The target was the HEPN domain-containing protein from Legionella.

Target sequence: MKNQKKGRGFHMDRRYLSPLELLGIATQHAYTADYMLQQIANGMYRGGETIAVFSPITSLMYVAFQLTFKAYCLHDHRPIKEYKNLMELVELNSHLGLSSNDIFLLKTLSRQQVFNKGVDYDLWENQQQLHVFCEEIISLYERVQSMMPLELQSDYQE

Starting minibinder sequence: SFLDLLKEVKKAIKSDNPVEKLDELFQKFKEELEKLVEKKDPKAIIKLVVLFVDLMKIIIDKFI

The two are predicted to dock like this:
């Protein structure tokens, strides 16, 4: 029986990642989003293509938050055995004391991701609003990362 | 190239441990992104990042 080479996936078990491994992957998404936003600020893109670049930026930040909140749950000995979307993970981390404005930003990020065919013009009136939103969401990610449990913080900063 | 990144992501999805390959995948993604930024090719940049995030979401949904 030579089928064992790929049979390990049959159980559909999620792979364990440590909280630090999850934070590392999340941070890479946030760095990439910030890099792209800086390229817009430096005048890299022309005209209408600039607004299209915000969609990938918000998608990268969605993943960054999702993995970060999952890492905090796992650090708190609360294993997550099934897929959870961002707002589900935010609710599981309600003890962090996020402000109502922080929650509004995360809900807005989640709405932009559900739209996923580009920019949701019912949500955004113009490119400047979306640019400001991306700046605010990246700043929020920095604040969320600063809420890291102290035990994780000492290991993460080495 | 873009096709090389696609191949690496497909390998990661099919791997018994795609999570172990994530650092390598991200490094290749960053290298391709930086090349496209130097070329000032915004359509290619958007396409690359959308593809990468879509595949990351698949990995998260199924493996993380």
């Amino acid at each position: 029986m030579k089928n064992q080479k790929k049979g390990r996936g049959f159980h559909m078990d999620r792979r364990y990642l440590s909280p630090l491994e999850l934070l590392g992957i999340a941070t890479q998404h946030a760095y990439t989003a910030d890099y792209m936003l800086q390229q817009i600020a430096n005048g890299m893109y022309r005209g209408g293509e600039t607004i299209a670049v915000f969609s990938p930026i918000t998608s990268l930040m969605y993943v960054a938050f999702q993995l970060t909140f999952k890492a905090y749950c796992l650090h708190d000995h609360r294993p997550i055995k099934e897929y959870k979307n961002l707002m589900e993970l935010v609710e599981l981390n309600s003890h962090l004391g996020l402000s109502s404005n922080d929650i509004f930003l995360l809900k807005t990020l989640s709405r932009q991701q559900v739209f996923n065919k580009g920019v949701d013009y019912d949500l955004w009136e113009n490119q400047q609003q979306l640019h400001v939103f991306c700046e605010e969401i990246i700043s929020l990610y920095e604040r969320v990362q600063s809420m890291m449990p102290l035990e994780l913080q000492s290991d993460y900063q080495e | 190239s873009f096709l090389d990144l696609l191949k690496e992501v497909k390998k990661a999805i099919k791997s018994d441990n795609p999570v172990e390959k994530l650092d390598e995948l991200f490094q290749k993604f960053k290298e391709e992104l930086e090349k496209l930024v130097e070329k000032k090719d915004p359509k290619a940049i958007i396409k690359l990042v959308v593809l990468f995030v879509d595949l990351m979401k698949i990995i998260i949904d199924k493996f993380i």

All structures and changes in binding described here were computed rather than measured.

## Step 1: positions 21 and 33

Relative to the starting design, p.Lys21Gly with p.Leu33Phe was predicted to strongly disfavor complex formation. In binder helix 2, Leu33 had rested on target Tyr35, and the larger ring also reached Thr32 and Met36. Binder position 21 had no lasting contact before or after. The cost may have come from glycine destabilizing the helix, although the swaps were not separated. The starting design remained the incumbent.

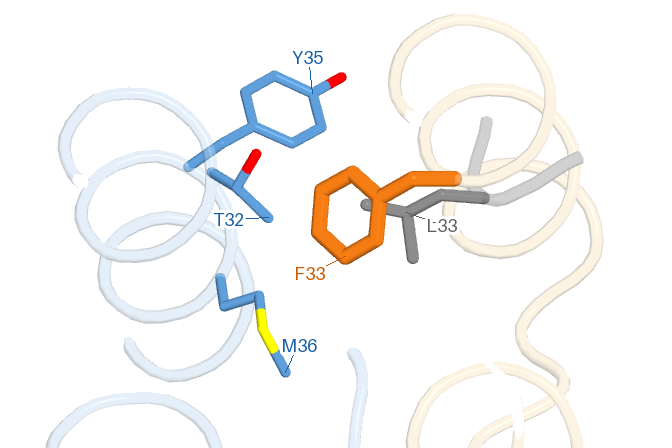
The p.Leu33Phe swap, with the old side chain gray, the new one orange, and target Thr32, Tyr35 and Met36 blue. Here and below, any dashes link polar atoms that lie close in one sampled model; the text counts only contacts that most of the models share.

## Step 2: positions 26, 57 and 61

Within the binder, p.Phe26Val, p.Lys57Asn and p.Asp61Ala together increased predicted affinity. In helix 2, Val26 kept target Gln28 but gave up His29. In helix 3, position 57 went from grazing target Gln113 to grazing Gln66, and Ala61 lost the aspartate's contacts with target Arg14 and Tyr83. These contacts did not readily explain the gain. All three swaps passed into the new incumbent.

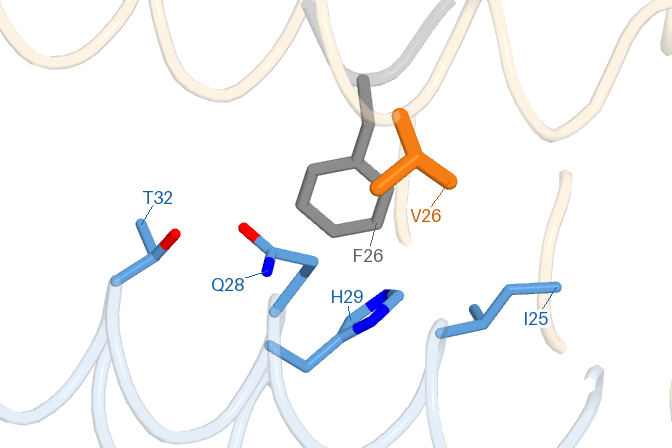
The p.Phe26Val swap beside target Ile25, Gln28, His29 and Thr32.

## Step 3: positions 19, 33 and 45

Taken as a whole, the p.Val19Thr, p.Leu33Ser and p.Ile45Leu variant was expected to bind far less tightly than the incumbent. Thr19 in helix 2 hydrogen-bonded to the backbone of target Arg14, and Leu45 in helix 3 settled against target Met36. However, binder Ser33 scarcely reached target Thr32, whereas leucine had covered Thr32 and Met36. Losing that nonpolar cover probably outweighed the additions.

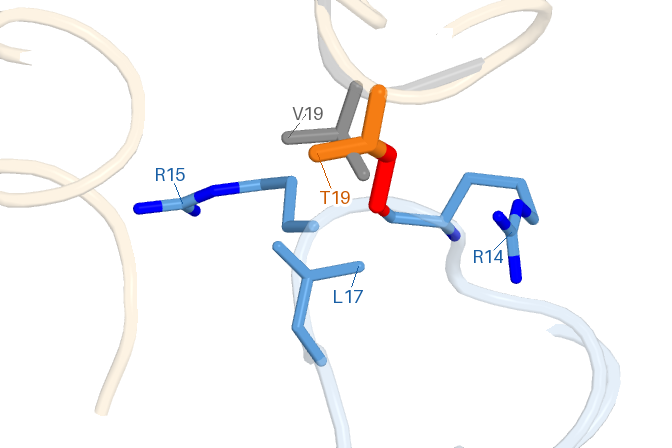
The p.Val19Thr swap near target Arg14, Arg15 and Leu17.

## Step 4: positions 23 and 33

With p.Asp23Arg and p.Leu33Phe in helix 2, modelled binding was stronger than for the incumbent. Binder Asp23 had formed a salt bridge with target Arg14. The longer arginine paired instead with target Glu21, lay against Leu17 and hydrogen-bonded to the backbone of Arg14 and Tyr16, despite the like charge of Arg14. Binder Phe33 spread over target Tyr31, Thr32 and Tyr35, an aromatic patch suited to a ring, and the pose shifted.

Both swaps were carried forward. Phenylalanine had also appeared in step 1, so that loss may have reflected the glycine or the different surrounding sequence.

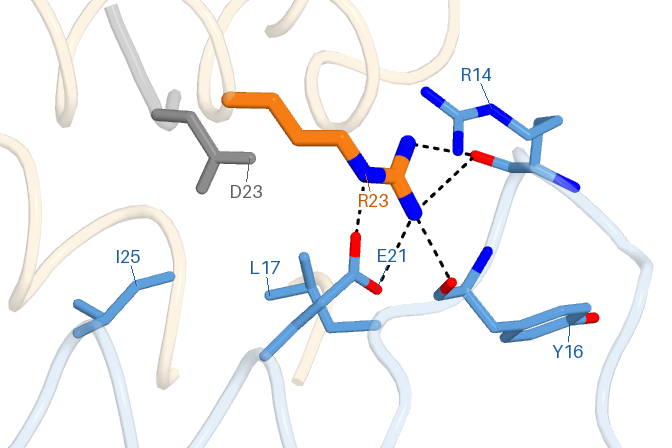
The p.Asp23Arg swap among target Arg14, Tyr16, Leu17 and Glu21.

## Step 5: positions 16, 49 and 63

The computed effect of p.Asp16Glu, p.Val49Met and p.Phe63Tyr on binding was strongly negative. Binder Glu16, in a loop, stayed clear of the target, and Tyr63 only brushed target Tyr16. In helix 3, Val49 had fitted against target Met36 and Leu60, and methionine extended to Thr32 and Pro56 as well. The longer chain may have crowded a site that valine already filled.

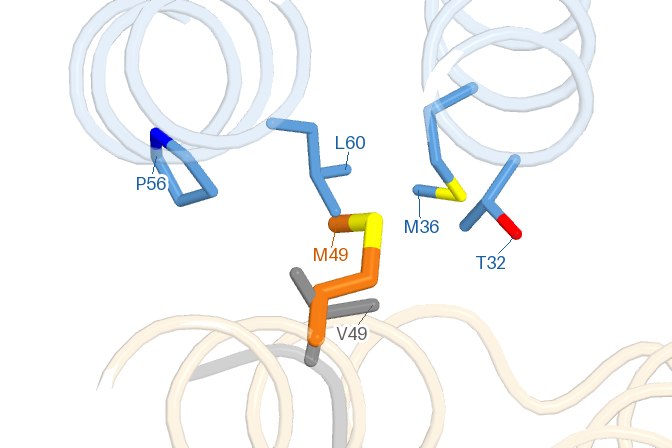
The p.Val49Met swap facing target Thr32, Met36, Pro56 and Leu60.

## Step 6: positions 49 and 50

The model suggested that p.Val49Met with p.Val50Asn left affinity lower than the incumbent's. Binder Met49 again reached target Thr32. Its neighbor Asn50 kept the valine's contact with target Pro56 and added a hydrogen bond to Ser55. A polar group must shed water to enter an interface, so this bond may have brought little net benefit.

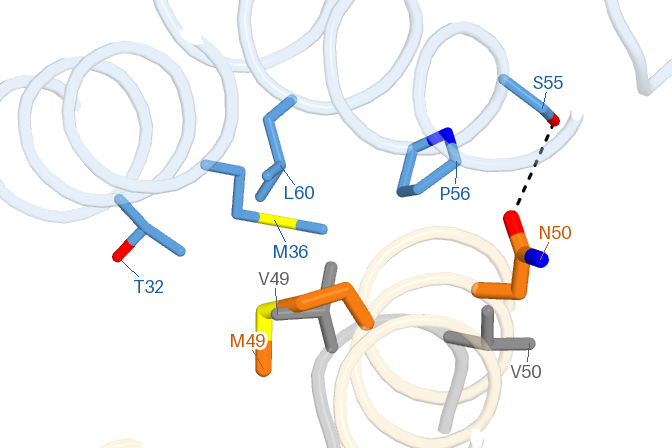
The p.Val49Met and p.Val50Asn swaps with target Thr32, Met36, Ser55, Pro56 and Leu60.

## Step 7: positions 42, 63 and 64

Relative to the incumbent, p.Pro42Gln, p.Phe63Tyr and p.Ile64Gln were predicted to disfavor complex formation. In a shifted pose, Gln42 in helix 3 hydrogen-bonded to target Tyr35 and Tyr45, while binder Tyr63 met target Leu17. The binder's terminal Ile64 had nestled against target Leu17 and Lys70, with a backbone hydrogen bond to the lysine. Glutamine made only glancing contacts there, a plausible source of the loss.

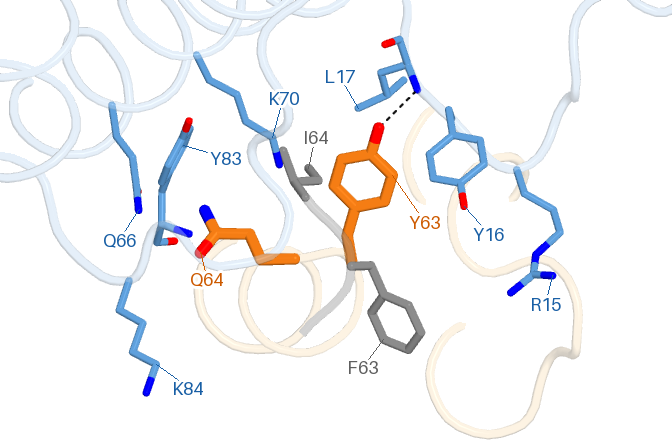
The p.Ile64Gln and p.Phe63Tyr swaps near target Leu17, Gln66, Lys70 and Tyr83.

## Step 8: positions 57, 61 and 64

Within the binder, p.Asn57Lys, p.Ala61Glu and p.Ile64Leu did not appreciably alter predicted affinity. Faint helix 3 contacts became firmer, as Lys57 hydrogen-bonded to target Ser59 and Gln113 and binder Glu61 leaned on target Tyr83. Binder Leu64 retained target Leu17 and the backbone bond to Lys70, suggesting that another aliphatic residue could serve at the terminus. The incumbent stayed.

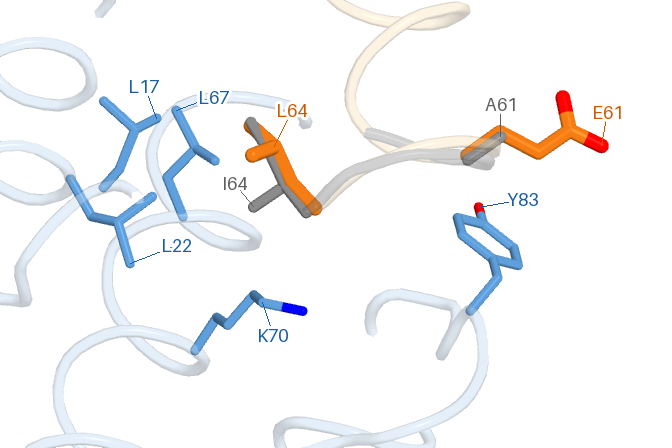
The p.Ile64Leu and p.Ala61Glu swaps beside target Leu17, Lys70 and Tyr83.

## Step 9: positions 49 and 64

The variant carrying just p.Val49Met and p.Ile64Gln was expected to bind much less tightly than the incumbent. Binder Met49 kept target Met36 but exchanged Leu60 for Pro56. Terminal Gln64 lost target Leu17 and the bond to Lys70. Nonpolar packing thus seemed disturbed both midway along helix 3 and just past its end.

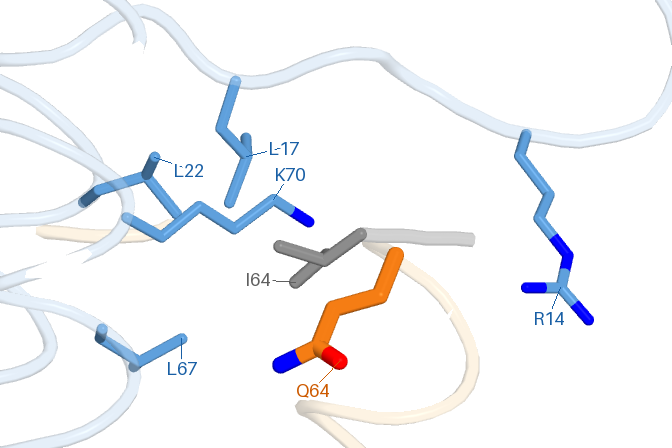
The p.Ile64Gln swap with target Arg14, Leu17 and Lys70.

## Step 10: positions 14, 46 and 63

With p.Lys14Glu, p.Ile46Leu and p.Phe63Tyr in place, modelled binding was weaker than for the incumbent. Position 14 in helix 1 had no persistent partner, and binder Tyr63 only skimmed target Arg15. In helix 3, Leu46 preserved the contacts with target Tyr45 and Val53 and added Met36. These local changes offered no clear explanation.

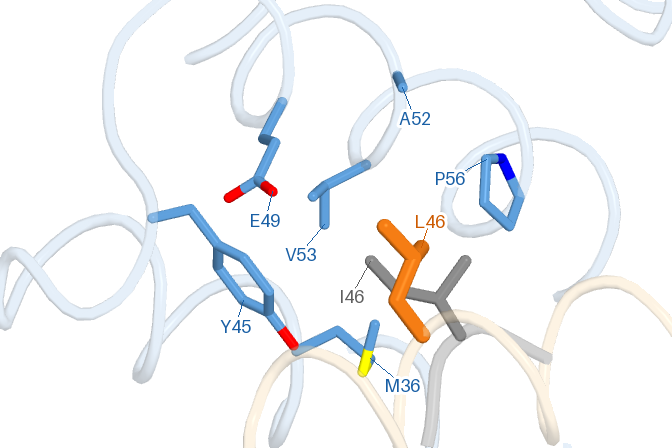
The p.Ile46Leu swap facing target Met36, Tyr45 and Val53.

## Step 11: positions 52 and 64

The predicted effect of p.Phe52His with p.Ile64Phe on binding was negative. In helix 3, His52 stayed against target His29 and gained a hydrogen bond to it. Terminal Phe64 still lay along target Lys70 but lost the backbone bond to it and the contact with Leu17. A rigid ring may have suited this site less well than a branched chain.

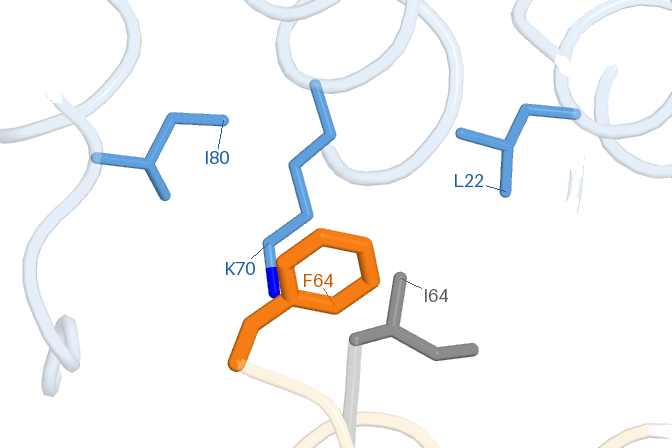
The p.Ile64Phe swap near target Leu22, Lys70 and Ile80, with the old binder overlaid on the new pose.

## Step 12: positions 33 and 60

The model suggested that p.Phe33Ile and p.Ile60Ser left affinity far below the incumbent's. Binder Ile33 touched target Thr32 and Met36 but no longer Tyr31 or Tyr35. In helix 3, Ile60 had covered target Val63, Leu67 and Tyr83, whereas serine offered only a hydrogen bond to Lys70. The pose shifted, and the salt bridge from binder Glu20 to target Arg14 disappeared. Uncovering these hydrophobic patches was the likely cost.

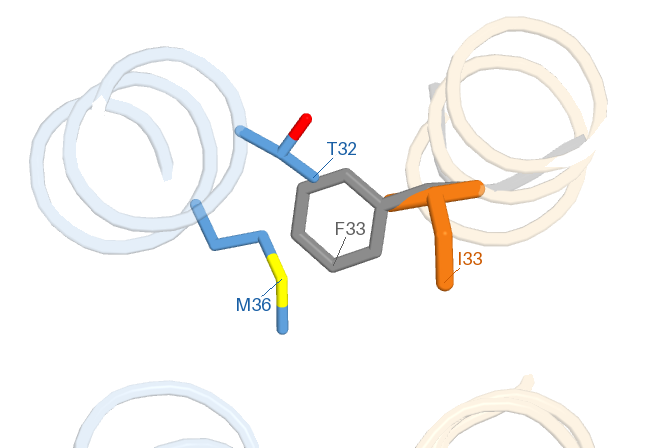
The p.Phe33Ile swap beside target Thr32 and Met36, with the old binder overlaid on the new pose.

## Step 13: positions 33 and 42

Relative to the incumbent, p.Phe33Met with p.Pro42Ile seemed in the model to disfavor complex formation. Binder Ile42 reached target Tyr35, Gln39, Met44 and Tyr45, but lacked the proline's backbone bond to Tyr45. Binder Met33 retained only target Thr32, again hinting that contact with the flanking tyrosines mattered.

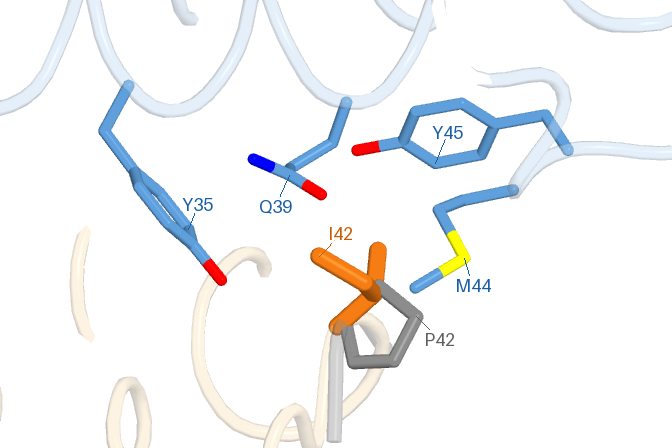
The p.Pro42Ile swap among target Tyr35, Gln39, Met44 and Tyr45.

## Step 14: positions 46, 49 and 64

Within the binder, p.Ile46Leu, p.Val49Met and p.Ile64Gln sharply decreased computed affinity. Leu46 left target Tyr45 for Met36 and Pro56, while binder Met49 extended to target Thr32. Terminal Gln64 rested on target Lys70 without the backbone bond or the Leu17 contact. The result resembled step 9, so the swaps shared with that step may have sufficed to cause it.

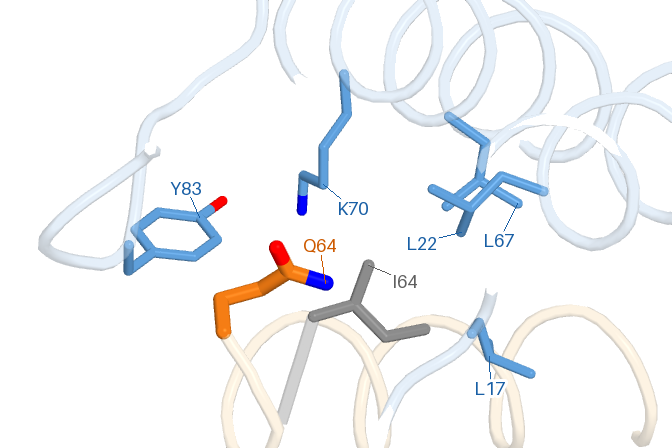
The p.Ile64Gln swap near target Leu17, Leu67, Lys70 and Tyr83.

## Step 15: positions 17 and 33

Taken together, p.Asn17Phe and p.Phe33Tyr gave a variant expected to bind far less tightly than the incumbent. Binder Asn17, in a loop, had only grazed target Arg15, whereas binder Phe33 had covered target Tyr31, Thr32 and Tyr35. The variant could not be placed reliably on the target, so contacts could not show whether the new loop ring or the added hydroxyl was responsible.

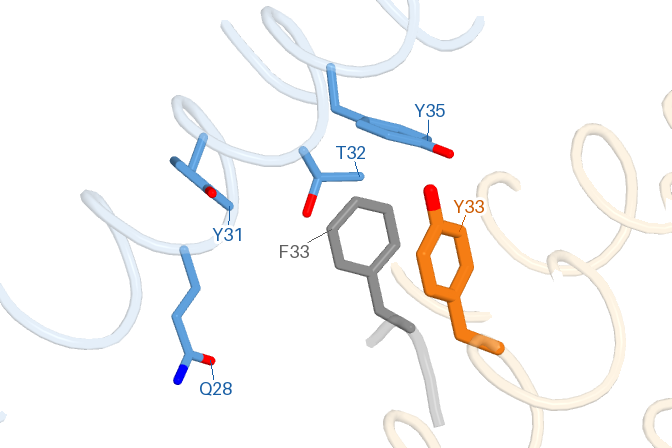
The p.Phe33Tyr swap with target Gln28, Tyr31, Thr32 and Tyr35.

## Step 16: positions 20 and 37

With p.Glu20Leu and p.Val37Ala in helix 2, predicted binding was about the same as for the incumbent. Leu20 gave up the salt bridge to target Arg14 but lay against Arg14 and Arg15, perhaps compensating through packing. The smaller binder Ala37 still reached target Tyr35. Neither swap was kept.

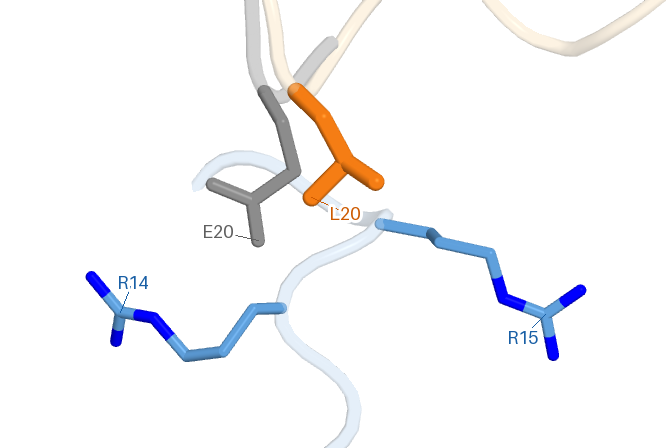
The p.Glu20Leu swap beside target Arg14 and Arg15.

## Step 17: positions 46 and 52

The modelled effect of p.Ile46Trp and p.Phe52Ala on binding was strongly negative. In helix 3, Trp46 added contact with target Met36 and a hydrogen bond to Tyr45, but binder Ala52 no longer reached target His29. Either removing the ring from that histidine or accommodating a bulky tryptophan could have caused the loss.

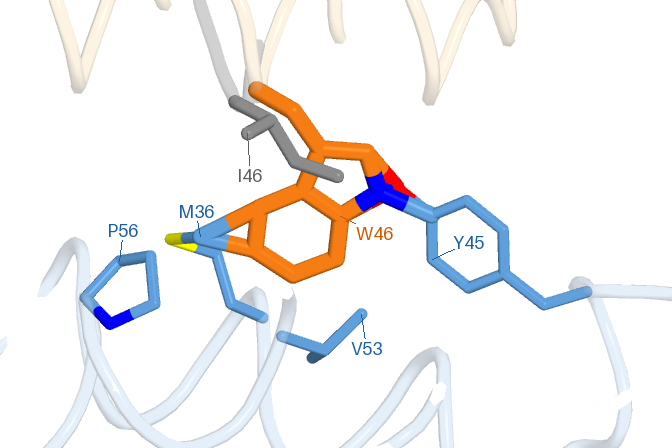
The p.Ile46Trp swap facing target Met36, Tyr45, Val53 and Pro56.

## Step 18: positions 49, 50 and 64

The model suggested that p.Val49Met, p.Val50Asn and p.Ile64Gln left affinity lower than the incumbent's. The binder adopted a different pose, in which Met49 traded target Leu60 for Val53 and Pro56. Binder Asn50 moved from target Pro56 to Lys117, and terminal Gln64 hydrogen-bonded to target Lys70 but lost Leu17. The rearrangement may explain why the penalty was milder than in step 9.

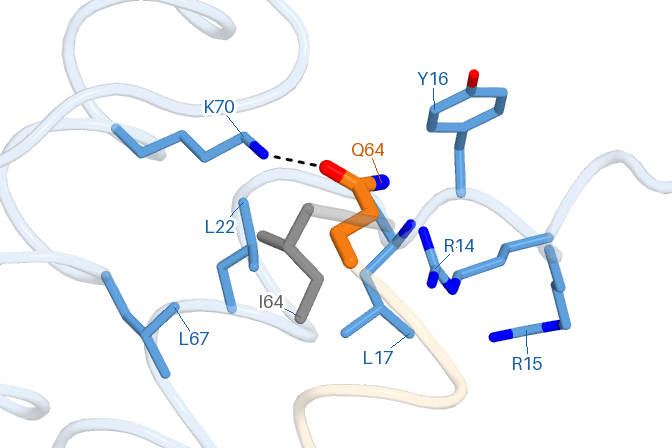
The p.Ile64Gln swap among target Arg14, Leu17, Leu22 and Lys70.

## Step 19: positions 45, 49 and 56

Relative to the incumbent, p.Ile45Leu, p.Val49Ile and p.Met56Lys were predicted to strongly disfavor complex formation. In helix 3, Ile45 and Val49 had shared target Met36, and binder Met56 had rested on target His29. Burying a charged lysine might have been costly, but no dependable pose emerged to support that reading.

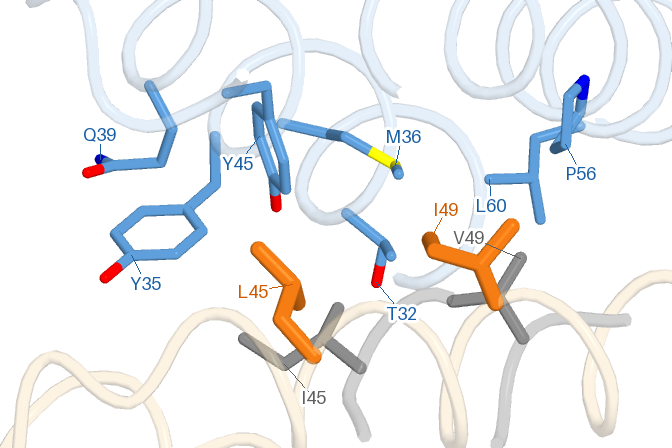
The p.Val49Ile and p.Ile45Leu swaps with target Met36, Tyr45, Pro56 and Leu60.

## What the predictions favored

The best design came from step 4 and was predicted to bind far better than the start. It carried p.Asp23Arg, p.Phe26Val, p.Leu33Phe, p.Lys57Asn and p.Asp61Ala.

Final sequence: SFLDLLKEVKKAIKSDNPVEKLRELVQKFKEEFEKLVEKKDPKAIIKLVVLFVDLMNIIIAKFI

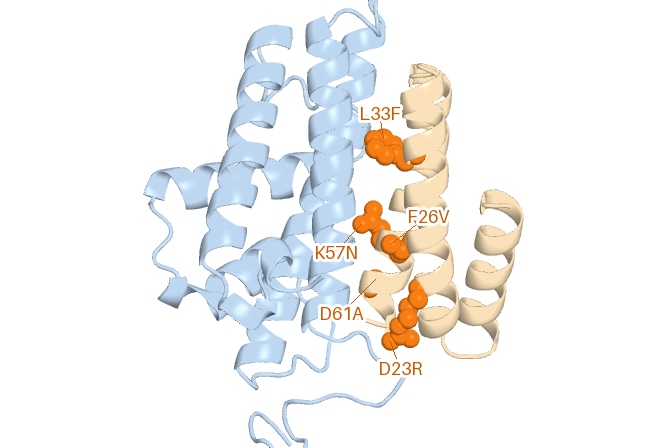
The final complex, with the target pale blue, the binder pale orange and the side chains that differ from the start as orange spheres.

Because swaps always came in groups, preferences at single positions remained inferences. On binder helix 2, the predictions favored arginine at 23, reaching target Glu21 and the nearby loop backbone, together with phenylalanine at 33 across target Tyr31, Thr32 and Tyr35.

Along binder helix 3, they favored a closely fitted nonpolar face: proline at 42 and isoleucine at 46 against target Tyr45, compact valine at 49 against target Met36 and Leu60, phenylalanine at 52 and methionine at 56 against target His29, and isoleucine at 60 against target Val63, Leu67 and Tyr83. Terminal position 64 suited isoleucine or leucine beside target Leu17 and Lys70. Binder positions 20, 37, 57 and 61 appeared more tolerant.

The predictions argued against methionine at binder position 49, glutamine or phenylalanine at 64, replacement of Phe33, and small residues at 52 or 60. Variants that gained hydrogen bonds while surrendering this nonpolar packing were repeatedly predicted to bind more weakly.